Biochemist: The target is a LytTr DNA-binding domain-containing protein from Lachnospira: MTIQDIDLSLVEYVEVRGHYLYFISDNLEHKIRGSLRQNYEVLENKEFLKVNKSTMVNKNHVVDTRKISRYLYLKSGKCIEISRRKLKIID

The starting binder is a nanobody, numbered sequentially along its chain: QVQLQESGGGLVQAGGSLRLSCTTSGLTFGLEEISWFRQAPGEEREFVGAIRWSDGDTDYADSVKGRFTISRDNAKNTFYLQMNSLKTEDTAVYYCAAIVRDPRYPSVGHIYWGQGTQVTVSS

Predicted structure:
């Protein structure tokens, strides 16, 4: 499985764990070998934003950009940690 | 299993004060933040303020800065929202919420909500 096999519009966020990228949604989890750095341009072109050292969030799944000093809310009800610098850039 | 219970709501005249409590149970490793939200009829739930678990750093919505203060007790299982100089615009159901780190995906938090407590500010 490669990143081209994944419908990124359905993915809420991507998180690196070890040598793998995990593509997460409520119903699905896909795993590919690699790093955020190796896949950054593809993900950024699909409106993913790097929000901390290990995670890129699909901006189309963010429902509340109001200031919660360390977290973004997703449509699923999950919260994703965001750096203070990146929080200022969103919106 | 994480559970949150708000208390201390009620009817108060404008200019008055109330102190809300949020009693927590079932919190384990991974607690990141306790926050307060409010929701008036016909409106979306609005962020009020938050306290970071690790160091007690607080942050507030602009609409309540200088009037509301979040604190916690020494046992760190009860969190307070002190509301001073209340206005009729503060009328809402107030919810506390906890953000707990996901055990498998450490950058993910799960939000747990209390049932809410009504605050009504009369003119």
């Amino acid at each position: 499985m490669t990143i081209q096999d994944i419908d990124l519009s359905l993915v809420e966020y991507v998180e690196v764990r070890g040598h793998y990228l995990y593509f997460i949604s409520d119903n699905l989890e896909h795993k590919i070998r690699g790093s955020l750095r190796q896949n950054y341009e593809v993900l950024e072109n699909k409106e993913f934003l790097k929000v901390n050292k290990s995670t890129m969030v699909n901006k189309n799944h963010v429902v509340d950009t109001r200031k919660i000093s360390r977290y973004l809310y997703l449509k699923s009800g999950k919260c994703i940690e965001i750096s203070r610098r990146k929080l200022k850039i969103i919106d | 299993q994480v559970q949150l219970q708000e208390s201390g709501g009620g009817l108060v005249q404008a200019g008055g004060s109330l102190r809300l409590s949020c009693t927590t149970s079932g919190l384990t490793f991974g607690l990141e933040e306790i926050s307060w939200f409010r929701q008036a009829p016909g409106e979306e739930r609005e962020f009020v303020g938050a306290i970071r678990w690790s160091d007690g750093d607080t942050d507030y919505a602009d609409s309540v800065k200088g009037r509301f203060t979040i604190s916690r007790d020494n046992a760190k299982n009860t969190f307070y929202l002190q509301m001073n100089s209340l206005k009729t615009e503060d009328t809402a159901v107030y919810y506390c919420a906890a953000i707990v780190r996901d055990p498998r995906y450490p950058s993910v938090g799960h939000i747990y909500w209390g049932q809410g407590t009504q605050v009504t500010v009369s003119s």

What is the site like?

Structural biologist: It is mostly strands, mixing aromatics such as target Tyr22, Tyr71 and Tyr73 with charged residues such as Arg17, Glu29 and Lys78. All structures and outcomes here are computed, not measured.

Biochemist: The first trial mutates binder tyrosine 105 to phenylalanine in CDR3. The starting design has no reliable pose to supply contacts. Would we expect weaker binding?

Structural biologist: No, better binding is expected. Phe105 rests against target Tyr13, Glu15, Arg17, Tyr22 and Ile24, a patch that may suit a ring without a hydroxyl. This becomes the template, the design we build on.

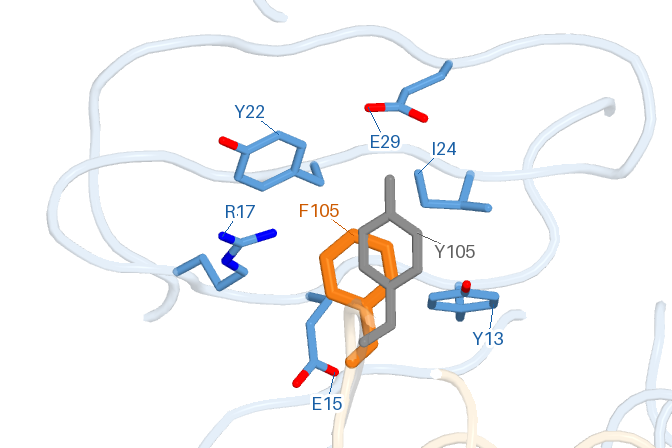
Tyrosine 105 to phenylalanine, old side chain gray and new orange, with target residues including Tyr22 and Ile24 in blue. In every panel, a dashed line is a polar contact in that particular model; the text counts only contacts that most of the models share.

Biochemist: Binder Arg104 forms a salt bridge with target Glu29 but sits near positive Arg17. Does arginine 104 to tyrosine loosen the hold?

Structural biologist: Yes, the predicted hold is far weaker, and no credible pose remains. The salt bridge probably outweighs any repulsion.

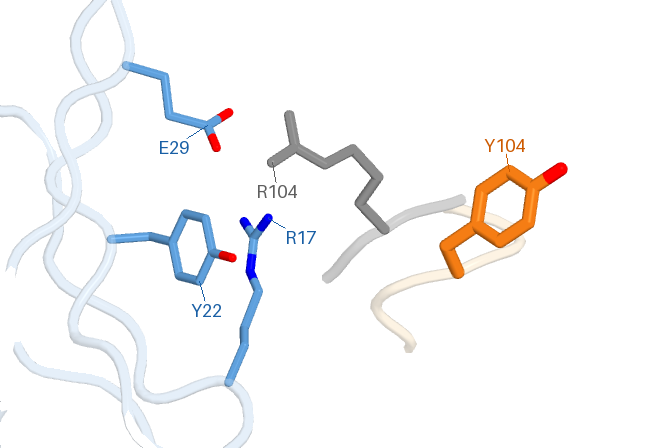
Arginine 104 to tyrosine, with target Arg17 and Glu29.

Biochemist: Binder Gly109 shares a backbone hydrogen bond with target Cys79. Does glycine 109 to tryptophan make binding less effective?

Structural biologist: Yes, far less in the prediction, with no dependable pose. The bulky indole may not fit beside that backbone pairing.

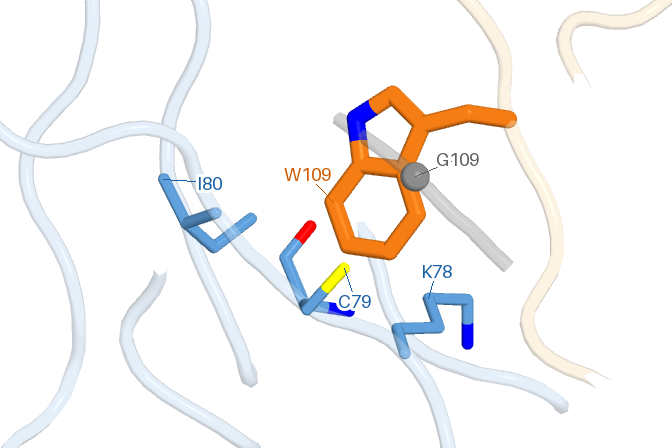
Glycine 109 to tryptophan, laid onto the earlier pose, with target Cys79.

Biochemist: Binder Ser107 hydrogen-bonds to target Thr55 and the Glu81 backbone. Is serine 107 to valine tighter or looser than the template?

Structural biologist: Looser, as modelled. Valine touches target Glu15 but loses both bonds, which likely explains the drop.

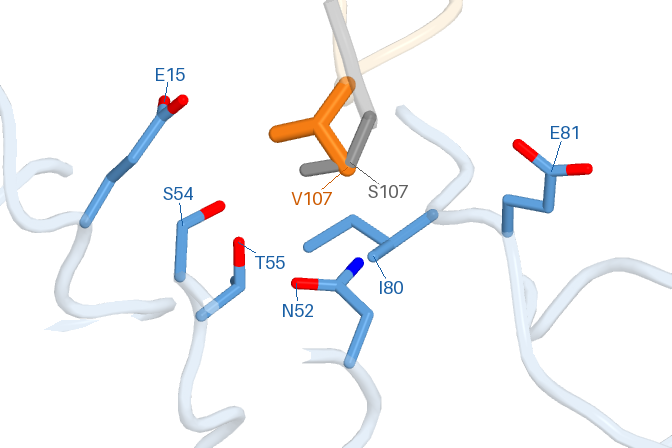
Serine 107 to valine, with target Glu15, Thr55 and Glu81.

Biochemist: Back at the backbone link to target Cys79, is glycine 109 to tyrosine an improvement?

Structural biologist: No, predicted binding is about the same, so glycine stays. Tyrosine keeps the link and meets target Tyr71, so some large side chains apparently fit.

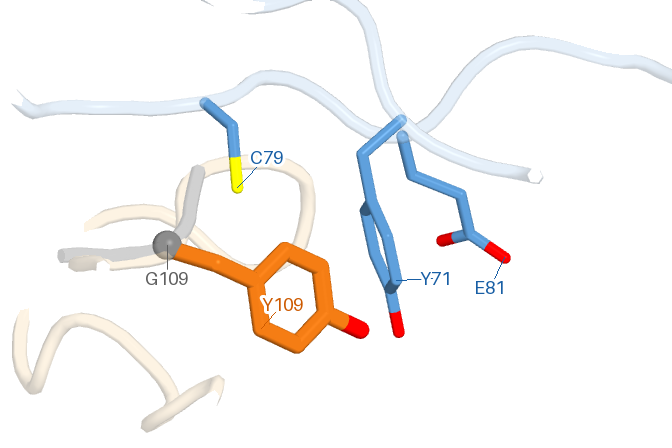
Glycine 109 to tyrosine, with target Tyr71 and Cys79.

Biochemist: Binder Arg101 has no steady contact, while Gly109 pairs with target Cys79. Do arginine 101 to tyrosine and glycine 109 to glutamine compromise recognition?

Structural biologist: Yes, predicted recognition suffers severely, leaving no trustworthy pose. Neither mutation can be singled out.

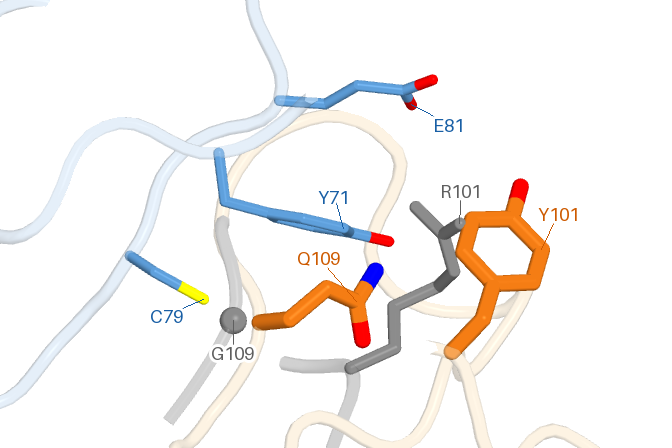
Arginine 101 to tyrosine and glycine 109 to glutamine, with target Tyr71 and Cys79.

Biochemist: Binder Arg52 in CDR2 lies near target Arg70, and binder Val108 touches target Tyr13 and Ile80. Should arginine 52 to threonine with valine 108 to aspartate bind less well?

Structural biologist: Yes, weaker binding is anticipated. The pose shifts, Thr52 grazes target Ile68, and Asp108 finds no steady partner. Charging a hydrophobic contact may be the cost, though that mutation isn't isolated.

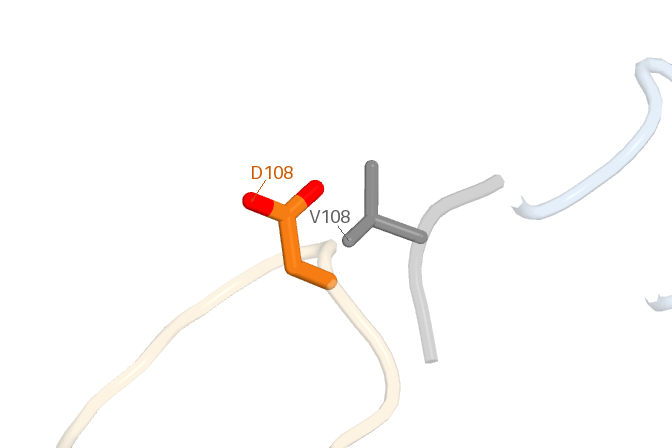
Valine 108 to aspartate, with the old binder laid onto the new pose.

Biochemist: Binder Glu33 in CDR1 pairs with target Arg70. Binder Ile111 touches target Tyr73 and Gly77, bonding to the latter's backbone. Do glutamate 33 to methionine and isoleucine 111 to proline reduce the hold?

Structural biologist: No, the computed hold is firmer, and both enter the template. In a shifted pose, Met33 meets target Tyr71, Pro111 meets target Gly77 and Lys78, and framework Phe47 reaches target Tyr73. The new packing seems to outweigh the lost polar bonds.

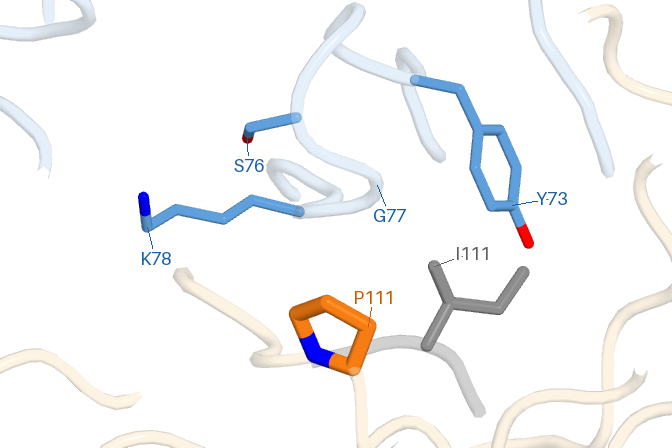
Isoleucine 111 to proline, with target Tyr73, Gly77 and Lys78.

Biochemist: With Met33 against target Tyr71 and Ser107 bonded to target Thr55 and Glu81, do methionine 33 to glutamine and serine 107 to histidine make the binder less effective?

Structural biologist: Yes, by prediction. Gln33 only brushes target Tyr71, while His107 contacts target Asn52 and Glu81 but loses Thr55. Either loss could matter.

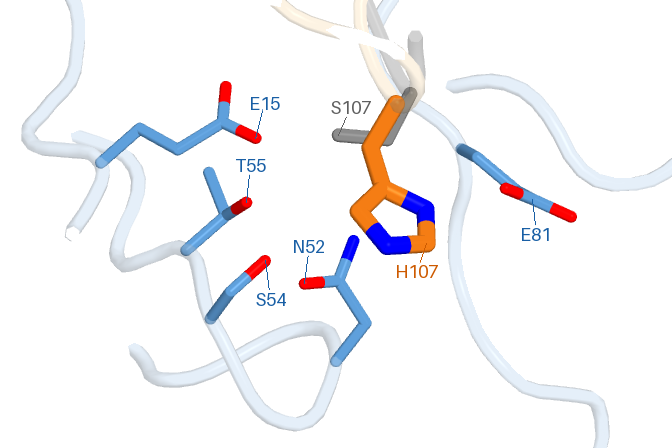
Serine 107 to histidine, with target Asn52, Thr55 and Glu81.

Biochemist: Binder Arg52 still sits near target Arg70. Is arginine 52 to asparagine tighter or looser?

Structural biologist: Tighter in the model, so it joins the template. The asparagine skims target Arg70 and Tyr71, and binder Asp55 gains a salt bridge to that arginine. Relief of charge repulsion is the likely reason.

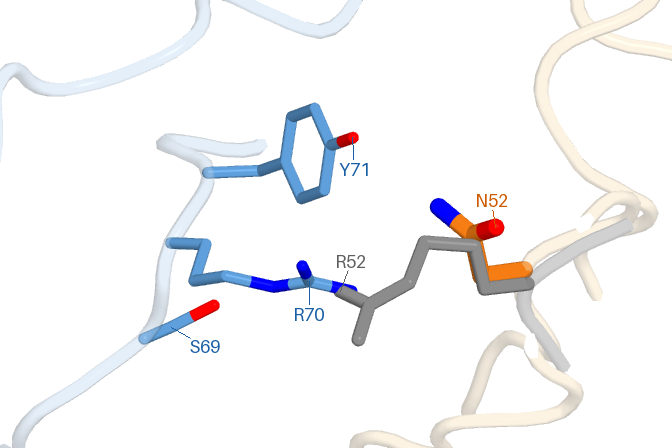
Arginine 52 to asparagine, with target Arg70 and Tyr71.

Biochemist: Binder Val108 lies against target Tyr13 and Ile80. Does valine 108 to methionine improve binding?

Structural biologist: No, a regression is predicted. Methionine additionally reaches target Leu74, Lys78 and Cys79, but binder Ser107 loses its bonds to target Thr55 and Glu81. The longer side chain may displace its neighbour.

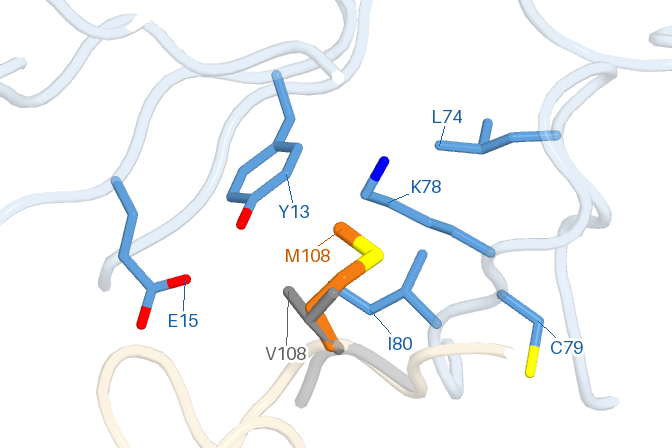
Valine 108 to methionine, with target Tyr13, Leu74 and Ile80.

Biochemist: Binder Arg104 bonds to target Glu29 and Arg17, and binder Ser107 to target Asn52, Thr55 and Glu81. Do arginine 104 to tyrosine and serine 107 to histidine compromise recognition?

Structural biologist: Yes, computed recognition falls sharply. Tyr104 hardly reaches target Arg17, while His107 still contacts target Asn52 and Glu81. Losing the Glu29 and Thr55 bonds plausibly contributes.

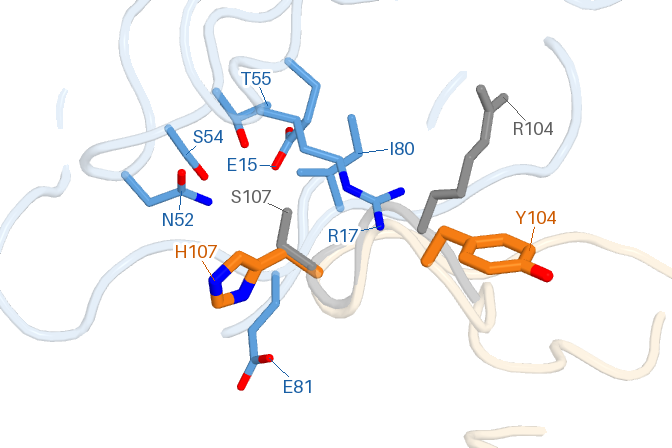
Arginine 104 to tyrosine and serine 107 to histidine, with target Arg17, Thr55 and Glu81.

Biochemist: Given those same Arg104 contacts, would arginine 104 to tyrosine alone weaken this template's binding?

Structural biologist: Yes, much weaker binding is expected. Its backbone still bonds to target Arg17, which points to the missing Glu29 salt bridge.

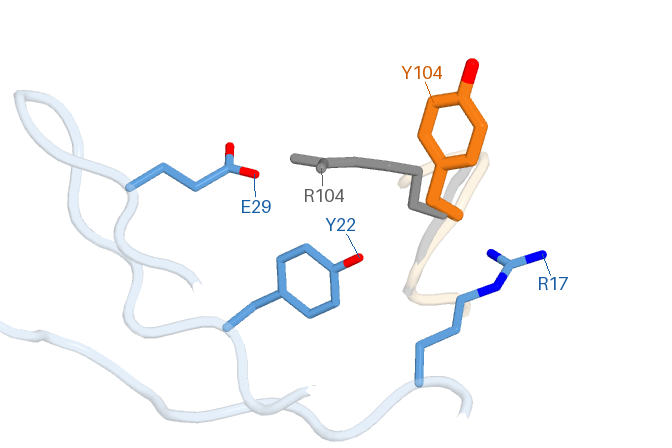
Arginine 104 to tyrosine, with target Arg17, Tyr22 and Glu29.

Biochemist: Binder Asp57 pairs with target Arg70, and binder Ser107 with target Asn52, Thr55 and Glu81. Do aspartate 57 to glutamate and serine 107 to histidine loosen the hold?

Structural biologist: Yes, the modelled hold is reduced. Glu57 keeps the salt bridge, while His107 bonds to target Glu81 but not Asn52 or Thr55. That may hurt, though the mutations aren't separated.

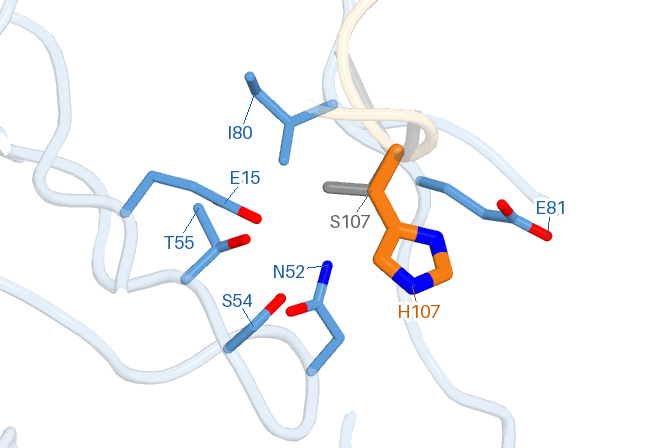
Serine 107 to histidine, with target Asn52, Thr55 and Glu81.

Biochemist: Binder Ser107 has those same partners, and binder His110 touches target Lys78. Do serine 107 to histidine and histidine 110 to threonine make binding less effective?

Structural biologist: No, it is predicted to be about equally effective, and the template stays. Thr110 has no steady contact and His107 again loses target Thr55. Binder Phe105 regains target Tyr13, but the contacts don't clearly explain the tie.

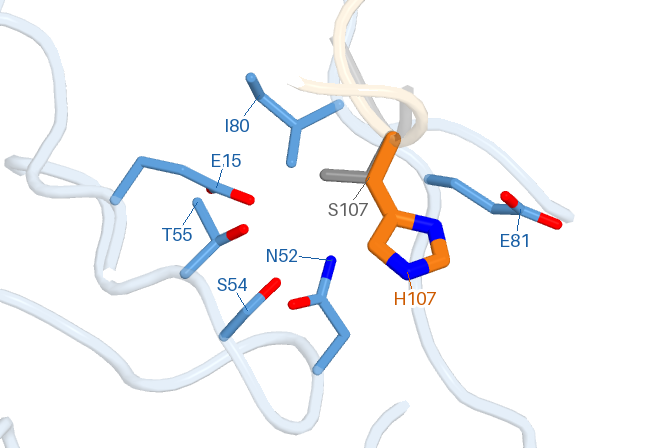
Serine 107 to histidine, with target Asn52, Thr55 and Glu81.

Biochemist: Binder Asp55 pairs with target Arg70, while binder Ile99 grazes target Gly77 and Cys79. Is aspartate 55 to tyrosine with isoleucine 99 to proline tighter or looser?

Structural biologist: Tighter, as computed, and both join the template. Tyr55 only brushes target Ser69, Pro99 settles against target Cys79, and binder Leu31 gains target Tyr71. Proline may stiffen CDR3 usefully, but the credit belongs to the pair.

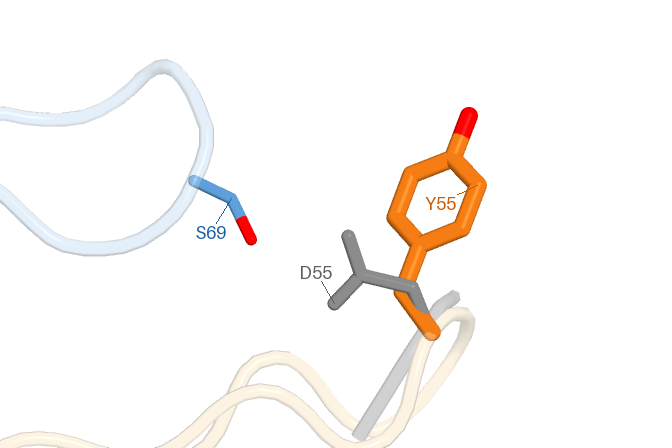
Aspartate 55 to tyrosine near target Ser69, with the old binder laid onto the new pose.

Biochemist: Binder Leu31 now touches target Tyr71, and binder Pro111 touches target Gly77 and Lys78. Are leucine 31 to alanine and proline 111 to valine an improvement?

Structural biologist: No, a large regression is predicted. The pose shifts, and although Val111 bonds to the target's Gly77 backbone, binder Ala31 and Met33 lose target Tyr71. Disrupted CDR1 packing may be responsible.

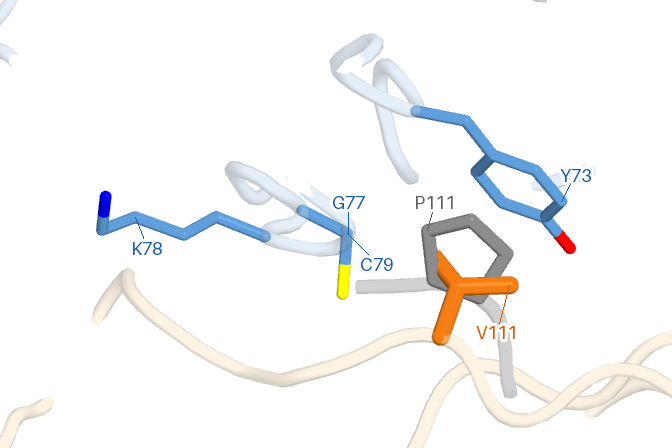
Proline 111 to valine near target Tyr73 and Gly77, with the old binder laid onto the new pose.

Biochemist: Binder Ser107 still bonds to target Asn52, Thr55 and Glu81. Does serine 107 to isoleucine compromise recognition?

Structural biologist: Yes, greatly, in the prediction. Isoleucine touches target Asn52 and keeps the Glu81 backbone bond, but its side chain cannot hydrogen-bond. Binder Phe105 also loses target Tyr22, suggesting a disturbed loop.

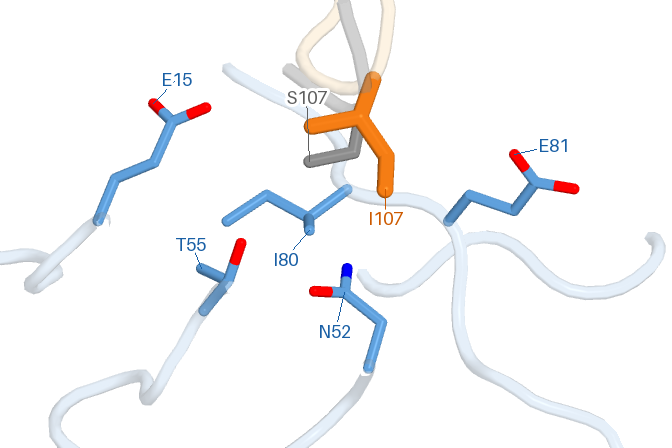
Serine 107 to isoleucine, with target Asn52, Thr55 and Glu81.

Biochemist: Which design comes out best?

Structural biologist: The template carrying Met33, Asn52, Tyr55, Pro99, Phe105 and Pro111, which has a confidently modelled interface and far better predicted binding than the start: QVQLQESGGGLVQAGGSLRLSCTTSGLTFGLEMISWFRQAPGEEREFVGAINWSYGDTDYADSVKGRFTISRDNAKNTFYLQMNSLKTEDTAVYYCAAPVRDPRFPSVGHPYWGQGTQVTVSS

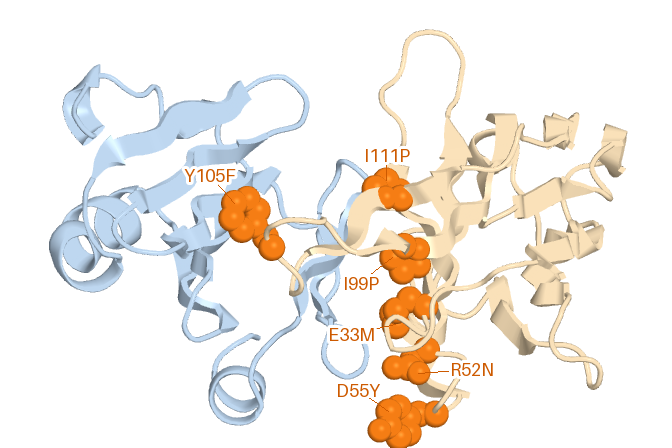
The final complex, target pale blue and binder pale orange, with mutated side chains as orange spheres.

Biochemist: What does this target want from a binder?

Structural biologist: The predictions favor a CDR3 whose backbone pairs with target Cys79 and Glu81. Along it, they favor positive Arg104 for target Glu29, aromatic Phe105 against target Tyr22 and Ile24, small polar Ser107 for target Asn52 and Thr55, and compact hydrophobic Val108 against target Tyr13.

They also favor nonpolar packing, with binder Leu31, Met33, Phe37 and Phe47 around target Tyr71 and Tyr73, and binder Pro99 and Pro111 along target Gly77 to Cys79, although the methionine and prolines arrive only in paired mutations. On the binder, they disfavor arginine at 52, tyrosine at 104, branched hydrophobics at 107, methionine at 108 and tryptophan at 109.